Mutating an antibody Fv against a signal recognition particle protein

The binder covers a mostly helical surface of the target, along with a short adjoining loop. The target is a signal recognition particle sequence from Pseudomonadota, possibly a single domain. Nothing here is measured: all structures and outcomes are predictions.

Target: MKLRYFGCCVLTLVVTEARAAASYEVVSNVGSVLAAEEFCGLNYDQPAIAAYIEKNVPADDMTFASSLNMQVIGVKAFQKEMSASQKTAHCTQIARVAKSYGFTK

Starting Fv: VH: QVQLVQSGPEVKKPGASVKVSCKASGYTFTSLIISWVRQAPGQGLEWLGWIAAGDGQTNYAQKFQGRVTMTTDTSTSTASMELRSLRSDDTAVYYCARDKLIQPERNEPLYVPTLDPWGQGTLVTVSS VL: DIQMTQSPVSLSASVGDRVTITCRASQSIEKALNWYQQKPGRAPKLLIYYASNLHTGGPSRFSGRGSETEFSLTISSLQPEDFATYYCQQNYKLPVTFGQGTKLEIK

Backbone model:
């Protein structure tokens, strides 16, 4: 569509484009990593977590907090069921992802 | 392994409340997350919210906020959903379902939610 | 809320046919989409999760594809027991929403 924007027309298309929400991978992985900090014996850098969220979650994402909380609760419940071997595999993966996100030194 | 068995059908008048129960077995109850989903006759599926049985945390769909209350009773391994101020368009089959995380084959993302298994459903009819 | 739109609304096909059902999201949901099968008088059952992962024990004739806004469920060789209504469901953000369903009838 060609807009006649002498003044303002272009902004309507830009504003109505695509979603303003964090990617699903971000919600799932951040929620999982946060839920597992104590369970896996990790110790995260809180400023690094905040910086990652500020960079990767749109400021106007009205749903991020609730989606993250759902993920955290789900992972904590899942952790209660793990065998020793499942815990080892899980915590190995959590540590790898936390490091790649810069949450651990 | 997890089995969800729901309470029987209900007939209610407009303005009343209904409470549907969902008894879980075959799993540690306090490790369950239960979603409630309804299906009006000839219609699709509508999510009402979830409850975590471990600590009682809830998240309600905004459409039902103020009208729905979800609770659990650990001693009976039962989740319940109460819907208040019933209207005729609340006539539906109400399902409980386990909100379960599964690891996708590629581990990206790490865990994703599903609804599995489902209870058998409870018909709630709201009529004058 | 994210609107999920399925097509076709209903479909008739013969045993052995290849059938494809589509689901469109009103915004990108990446791959956060599940498929459920519901037979008359029964609860839905999980069939596909995260767009393309067949649930454990599901028949291999079912496959899912897609990402972002366009998804499909394919049955490679339709069987009589596949007569059901199929729902897509997004888990990208709350509230969880479902497509309106596709009713599959066997000729």
């Amino acid at each position: 569509m060609k807009l006649r924007y002498f003044g303002c027309c272009v902004l309507t298309l830009v504003v109505t484009e695509a979603r303003a929400a964090a990617s699903y991978e971000v919600v799932s992985n951040v929620g999982s990593v946060l839920a597992a900090e104590e369970f896996c014996g990790l110790n995260y850098d809180q400023p690094a977590i905040a910086a990652y969220i500020e960079k990767n979650v749109p400021a106007d994402d009205m749903t991020f907090a609730s989606s993250l909380n759902m993920q955290v609760i789900g992972v904590k419940a899942f952790q209660k069921e793990m065998s020793a071997s499942q815990k080892t595999a899980h915590c190995t993966q959590i540590a790898r992802v936390a490091k790649s996100y810069g949450f651990t030194k | 392994q997890v089995q969800l068995v729901q309470s029987g059908p209900e007939v209610k008048k407009p303005g009343a409340s209904v409470k549907v129960s969902c008894k879980a077995s075959g799993y540690t109850f306090t490790s369950l997350i239960i979603s409630w989903v309804r299906q009006a006759p000839g219609q699709g599926l509508e999510w009402l919210g979830w409850i975590a049985a471990g600590d009682g945390q809830t998240n309600y769909a905004q459409k039902f906020q103020g009208r729905v209350t979800m609770t659990t009773d650990t001693s009976t391994s039962t989740a319940s959903m109460e819907l208040r101020s019933l209207r005729s368009d609340d006539t539906a089959v109400y399902y409980c379902a386990r909100d379960k995380l599964i690891q996708p084959e590629r581990n990206e993302p790490l865990y994703v939610p599903t609804l599995d298994p489902w209870g058998q459903g409870t018909l709630v009819t709201v009529s004058s | 809320d994210i609107q999920m739109t399925q097509s076709p609304v209903s479909l008739s096909a013969s045993v052995g046919d290849r059938v494809t059902i589509t689901c469109r999201a009103s915004q990108s949901i990446e791959k956060a989409l599940n498929w459920y099968q519901q037979k008359p008088g029964r609860a839905p059952k999980l069939l596909i999760y995260y767009a393309s992962n067949l649930h454990t024990g599901g028949p291999s004739r079912f496959s899912g594809r897609g990402s972002e806004t366009e998804f499909s469920l394919t049955i490679s060789s339709l069987q009589p027991e596949d007569f059901a209504t199929y729902y897509c469901q997004q888990n990208y953000k709350l509230p969880v929403t479902f497509g309106q369903g596709t009713k599959l009838e066997i000729k």

Numbering is sequential along each chain, not by an antibody scheme. Binder residues are marked heavy-chain or light-chain, and unmarked residues belong to the target. Each round is compared with the working design, the best so far.

Round 1. The mutations are heavy-chain L to D at position 110 and light-chain Y to K at position 92. The modelled mutant looks like a big step backward. No reliable pose emerges. The leucine lay against N29, S32, Q93 and V97, while the tyrosine covered Y24 and hydrogen-bonded to R19. Charges plausibly suit both sites poorly, though their effects cannot be separated.

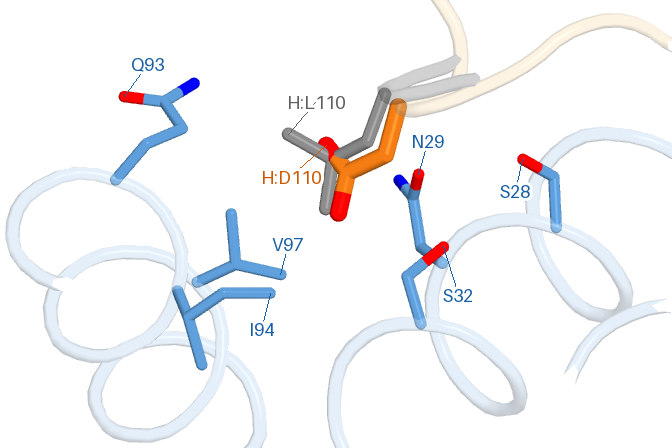
Heavy-chain L to D at position 110, overlaid on the earlier pose near N29, S32, Q93 and V97, with the old side chain gray, the new one orange and target residues blue. In every panel, a dashed line is a polar contact in that particular model; the text follows the consensus of the predictions, so the two can differ.

Round 2. With heavy-chain R to M at position 98, heavy-chain N to D at position 107 and light-chain Y to W at position 92, the binder is predicted to hold about as tightly, so the working design stays. The arginine's salt bridge to E81 goes, but heavy-chain T28 gains a hydrogen bond there. Tryptophan spreads over A22, S23 and Y24, perhaps also compensating. Neither residue at heavy-chain 107 makes lasting contact.

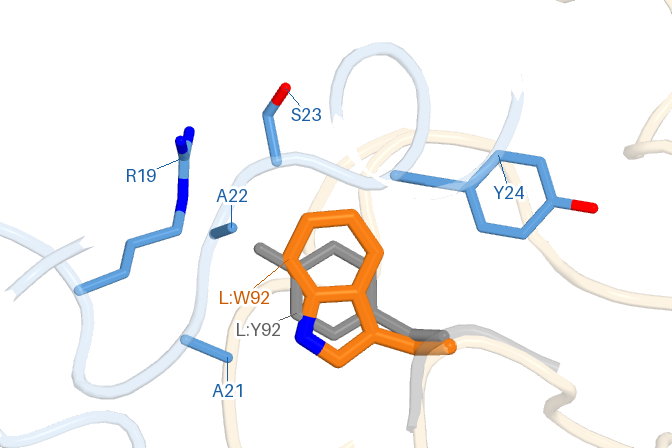
Light-chain Y to W at position 92, beside R19, A22, S23 and Y24.

Round 3. The light chain takes Y to H at position 50 and K to L at position 93. Estimated affinity is far below the working design's, and placement is uncertain. The tyrosine rested on Y24, whereas the lysine only grazed T63. A smaller, more polar ring may cover Y24 less well, but either mutation could be responsible.

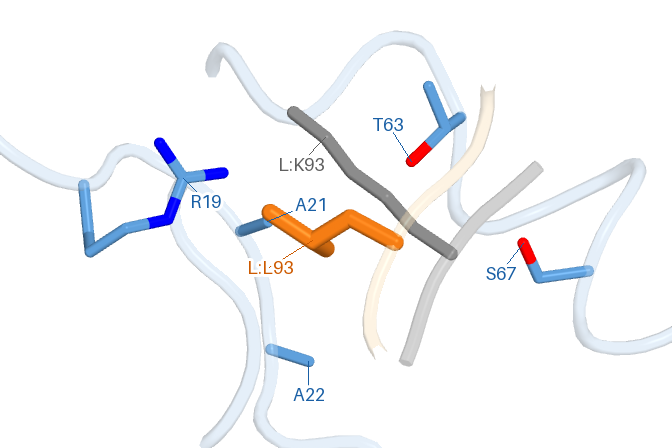
Light-chain K to L at position 93, near R19, T63 and S67.

Round 4. Heavy-chain Q to D at position 57 comes with light-chain E to Y at position 30 and K to L at position 93. In the model this is a step backward, without a dependable pose. The glutamine hydrogen-bonded to N69 and touched I73, and the glutamate accepted a hydrogen bond from the Y24 backbone. Shorter aspartate and bulkier tyrosine may fail to reproduce those geometries.

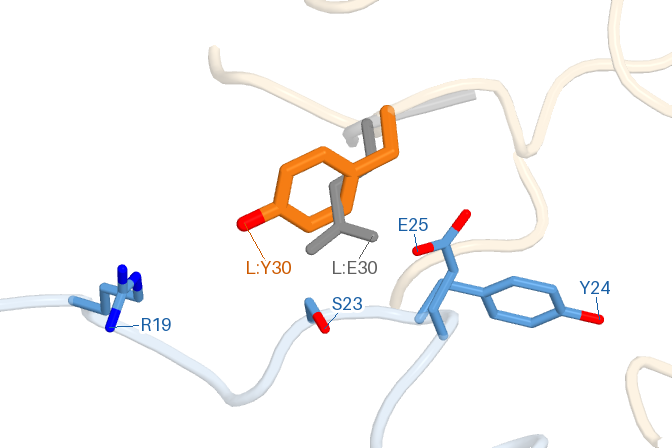
Light-chain E to Y at position 30, beside S23, Y24 and E25.

Round 5. With heavy-chain Y to F at position 111, light-chain K to S at position 93 and light-chain V to W at position 96, predicted binding tightens. This becomes the working design. Phenylalanine gives up the hydrogen bond to H90 but keeps ring contact with F78 and H90, adding S32 and V75. Tryptophan reaches M70, which valine did not, while serine makes no stable contact. Better nonpolar packing may outweigh contacts lost elsewhere with I73 and Y24.

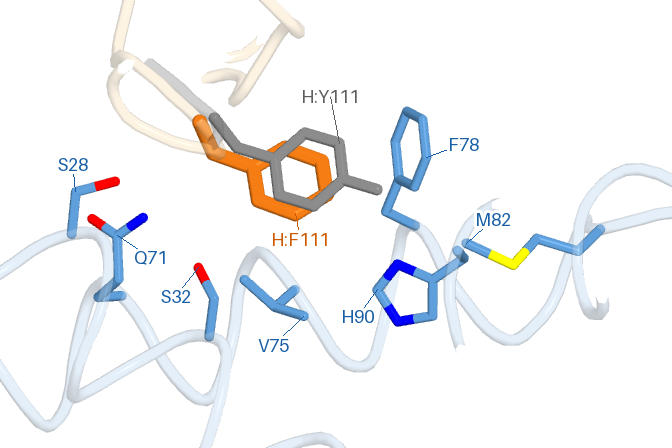
Heavy-chain Y to F at position 111, among S32, V75, F78 and H90.

Round 6. The mutations are heavy-chain T to R at position 28, heavy-chain F to L at position 111 and light-chain Y to H at position 92. Estimated affinity is close to that of the working design, which stands. Leucine retains V75 and F78 but loses S32 and H90, histidine keeps only Y24, and arginine finds no partner. The pocket seems to tolerate leucine, though gains elsewhere at E81 and I73 may hide a cost.

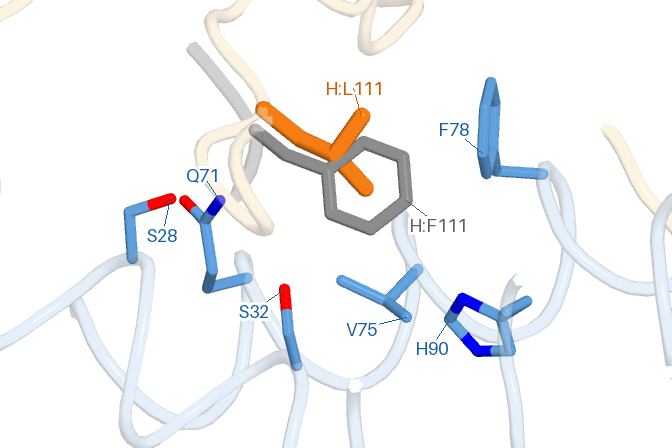
Heavy-chain F to L at position 111, among S32, V75, F78 and H90.

Round 7. The heavy chain takes Y to R at position 27 and I to P at position 33. The prediction is a setback. Arginine loses the tyrosine's contact with E81 despite its complementary charge, and proline leaves I73 and only brushes G74. That lost packing apparently outweighs gains elsewhere, including a salt bridge from heavy-chain R98 to E81.

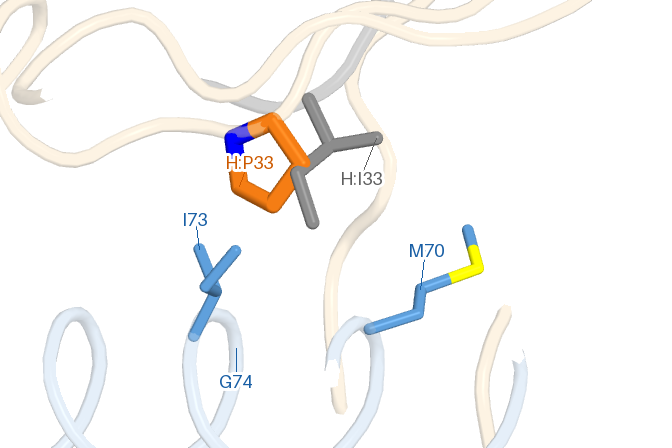
Heavy-chain I to P at position 33, near M70, I73 and G74.

Round 8. With heavy-chain L to M at position 101 alone, the binder is predicted to bind more tightly, and the mutation is kept. Methionine preserves the contacts with G74 and V75 and adds Q71, to which the heavy-chain F111 backbone also gains a hydrogen bond. A longer, unbranched side chain probably follows this helix face more closely.

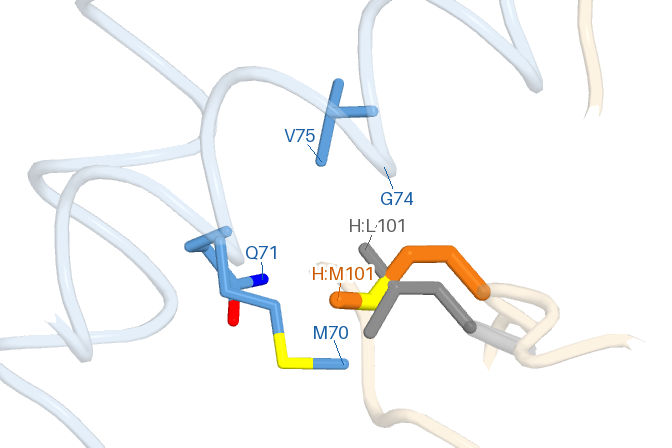
Heavy-chain L to M at position 101, against Q71, G74 and V75.

Round 9. The mutations are heavy-chain A to R at position 52, heavy-chain D to P at position 99 and light-chain Y to W at position 50. Estimated affinity drops far below the working design's. The three positions still touch I73, M70 and Y24 respectively, so contacts do not explain the drop. Crowding or proline-induced loop strain is possible.

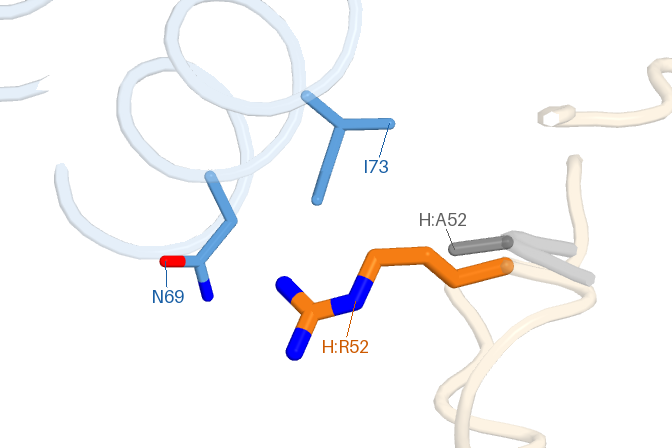
Heavy-chain A to R at position 52, near N69 and I73, with the old binder overlaid on the new pose.

Round 10. Heavy-chain F to Y at position 111 and V to M at position 112 come with light-chain Y to F at position 92. The modelled mutant loses ground. The new methionine and phenylalanine both keep Y24, but tyrosine loses H90 and shifts a backbone hydrogen bond from Q71 to Y24. Together with round 5, this suggests that the pocket disfavors the hydroxyl, although neither round isolates it.

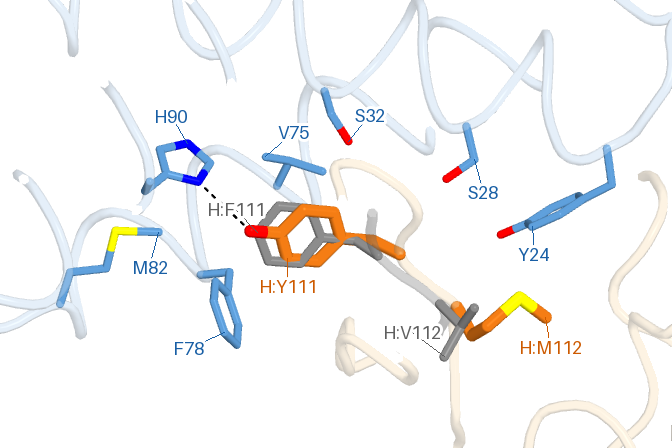
Heavy-chain F to Y at position 111 and V to M at position 112, near Y24, V75, F78 and H90.

Round 11. With heavy-chain T to N at position 30, L to K at position 110 and F to I at position 111, predicted binding is much weaker. The model cannot settle on a pose. The threonine had no lasting contact, so suspicion falls on the other two: lysine puts a charge where leucine met V97, and beta-branched isoleucine may fit poorly between V75 and F78.

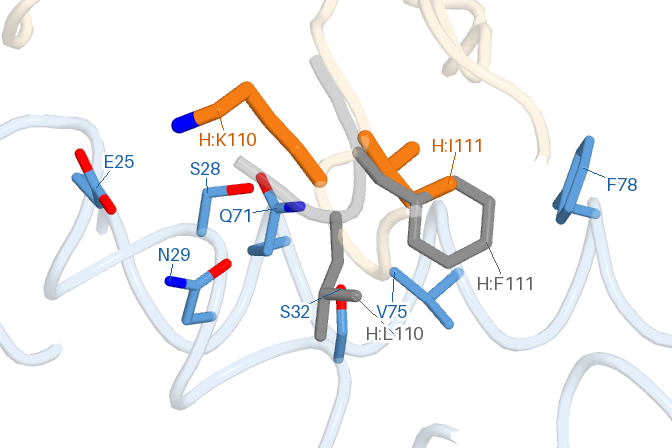
Heavy-chain L to K at position 110 and F to I at position 111, near N29, S32, V75 and F78.

Round 12. The light chain takes N to V at position 91 and Y to F at position 92. Estimated affinity exceeds the working design's, and both carry forward. Valine only skims Y24, as asparagine did, while phenylalanine keeps Y24 and adds A21. Elsewhere, heavy-chain R98 regains E81, though heavy-chain F111 and V112 lose contacts. A less polar loop may help, but the same phenylalanine appeared in round 10, so it cannot simply take the credit.

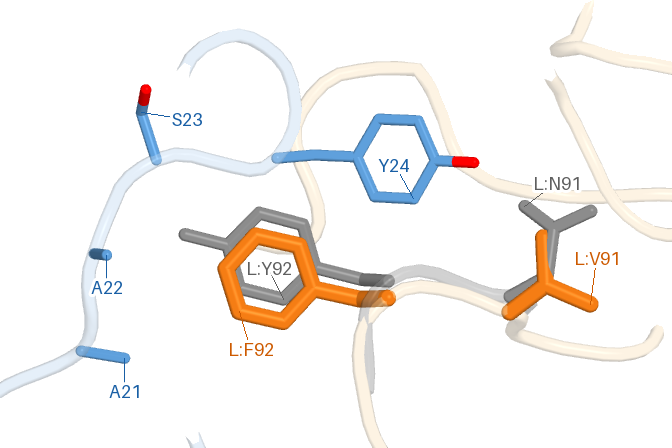
Light-chain N to V at position 91 and Y to F at position 92, beside A21 and Y24.

Round 13. The mutations are heavy-chain W to M at position 50, heavy-chain P to S at position 109 and light-chain E to R at position 30. Computationally, this is a step down. Methionine keeps M70 but loses I73, and serine gives up the proline's packing with N29 and V97. Arginine trades hydrogen bonds to the target backbone for a salt bridge with E25. The pose shifts and E81 contacts go, so the new charge pair seems insufficient compensation.

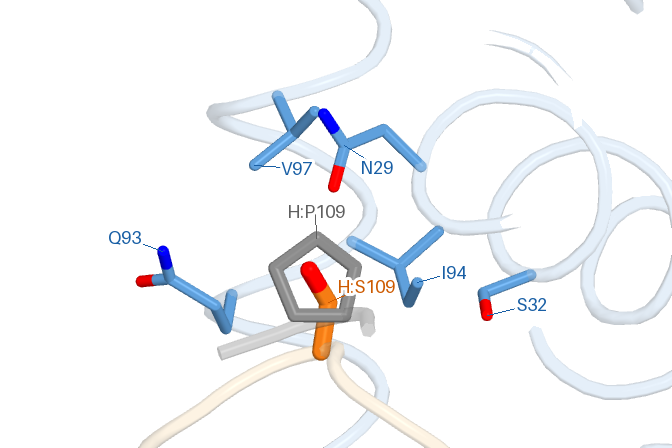
Heavy-chain P to S at position 109, near N29, S32 and V97.

Round 14. With heavy-chain Y to W at position 27 and P to L at position 109, predicted binding is essentially unchanged, and neither is kept. Tryptophan reproduces the tyrosine's hydrogen bond and packing with E81. Leucine retains N29, V97 and the backbone hydrogen bond to S32, and also reaches I94. Both sites seem to accept extra bulk without rewarding it.

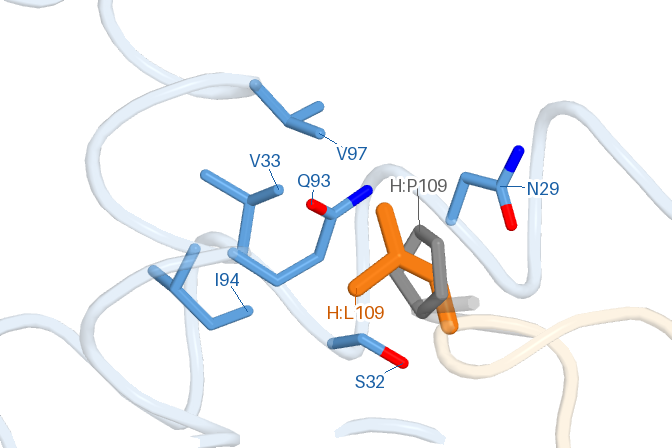
Heavy-chain P to L at position 109, among N29, S32, I94 and V97.

Round 15. The mutations are heavy-chain E to G at position 108 and light-chain H to Y at position 55. Estimated affinity rises, making this the working design. The glutamate only grazed Q93, and neither the histidine nor either new residue holds the target. Any benefit looks indirect: heavy-chain Q103 now meets F78 and heavy-chain F111 regains H90, perhaps because glycine lets the loop settle.

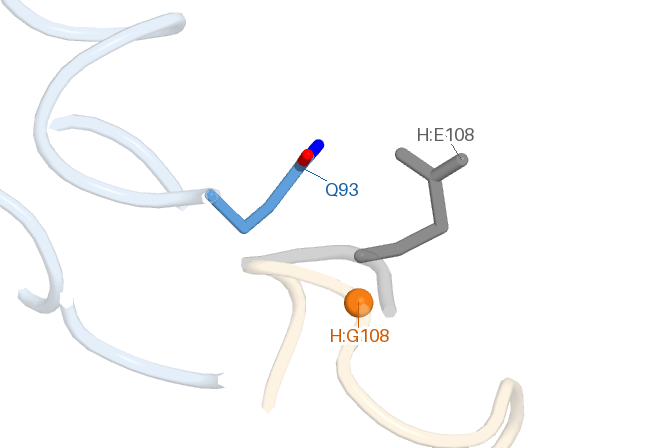
Heavy-chain E to G at position 108, near Q93.

Round 16. Heavy-chain D to L at position 99 comes with light-chain E to D at position 30 and L to E at position 94. The modelled mutant looks like an improvement, and all three are kept. Leucine meets M70, where aspartate had no stable contact in the working design. The new aspartate loses S23 but keeps the Y24 backbone hydrogen bond, and glutamate turns simple contact with S66 into a hydrogen bond. Matching each site's polarity plausibly explains the gain.

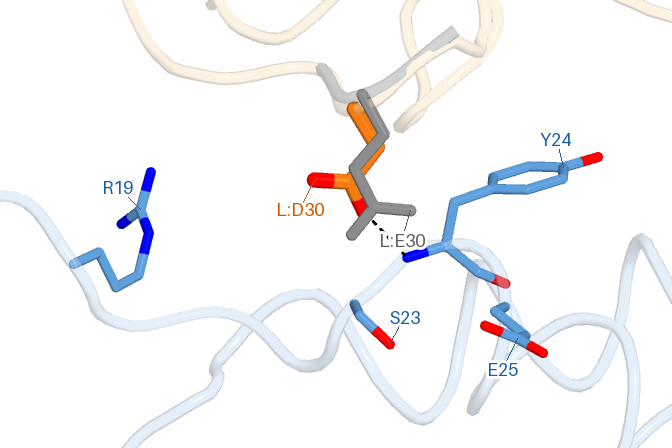
Light-chain E to D at position 30, beside S23, Y24 and E25.

Round 17. With heavy-chain S to E at position 31, Q to L at position 57 and P to L at position 109, predicted binding is far weaker. Glutamate turns contact with K80 into a salt bridge, but leucine at 57 forfeits the N69 hydrogen bond and I73. The pose moves, shedding contacts with A77 and E81. Leucine at 109 keeps the proline's contacts and was tolerated in round 14, so the other two are likelier causes.

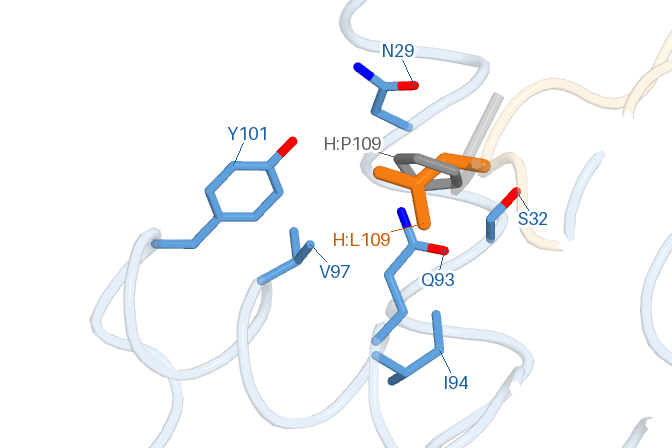
Heavy-chain P to L at position 109, near N29, S32 and V97.

Round 18. The heavy chain takes I to W at position 33, A to S at position 52 and L to W at position 110. Estimated affinity is far below the working design's, with no trustworthy pose. The isoleucine sat against I73 and A77, the alanine just reached I73, and the leucine lay against Y24 and E25. Either tryptophan may be too large for its site.

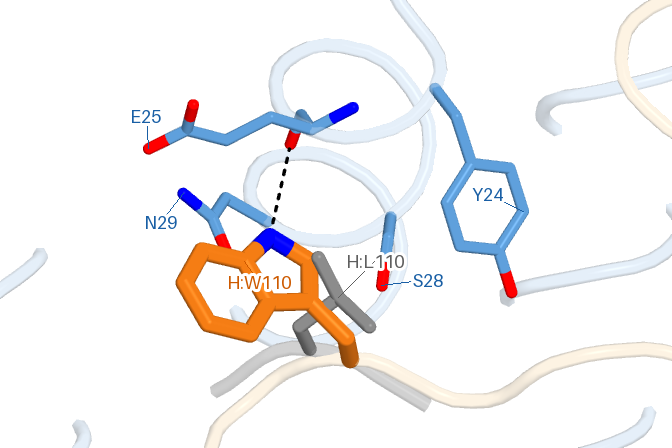
Heavy-chain L to W at position 110, near Y24, E25 and N29.

The best design overall comes from round 16. It is predicted to bind far better than the start, with a confidently modelled interface. It carries heavy-chain L99, M101, G108 and F111, and light-chain D30, Y55, V91, F92, S93, E94 and W96.

Final Fv: VH: QVQLVQSGPEVKKPGASVKVSCKASGYTFTSLIISWVRQAPGQGLEWLGWIAAGDGQTNYAQKFQGRVTMTTDTSTSTASMELRSLRSDDTAVYYCARLKMIQPERNGPLFVPTLDPWGQGTLVTVSS VL: DIQMTQSPVSLSASVGDRVTITCRASQSIDKALNWYQQKPGRAPKLLIYYASNLYTGGPSRFSGRGSETEFSLTISSLQPEDFATYYCQQVFSEPWTFGQGTKLEIK

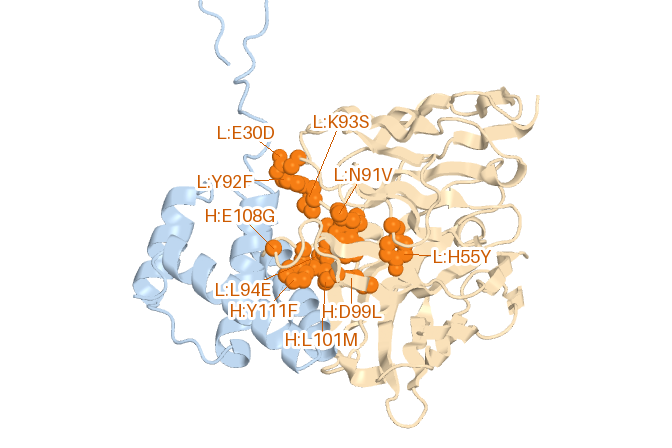
The final complex, with the target pale blue, the binder pale orange and side chains that differ from the start as orange spheres.

The predictions favor a nonpolar center. Heavy-chain F111 fills the pocket of S32, V75, F78 and H90, while the backbone of heavy-chain 109 to 111 hydrogen-bonds to Y24, S28, N29 and S32. Heavy-chain 109 suits proline or leucine, and 110 leucine. The face around M70 and I73 takes hydrophobic side chains: heavy-chain I33, W50, L99 and M101, and light-chain W96. Only that methionine is supported by a mutation tested alone. Y24 is covered by aromatic rings at light-chain 50 and 92.

At the rim, the predictions favor well-placed polar partners: heavy-chain Q57 for N69, light-chain D30 for the Y24 backbone, light-chain E94 for S66, and an aromatic hydrogen-bond donor at heavy-chain 27 for E81. With the caveat that these mutations came in groups, they disfavor charge or great bulk at heavy-chain 110, replacing heavy-chain I33, heavy-chain Q57 or light-chain Y50, and gaining a salt bridge at the expense of existing packing and hydrogen bonds.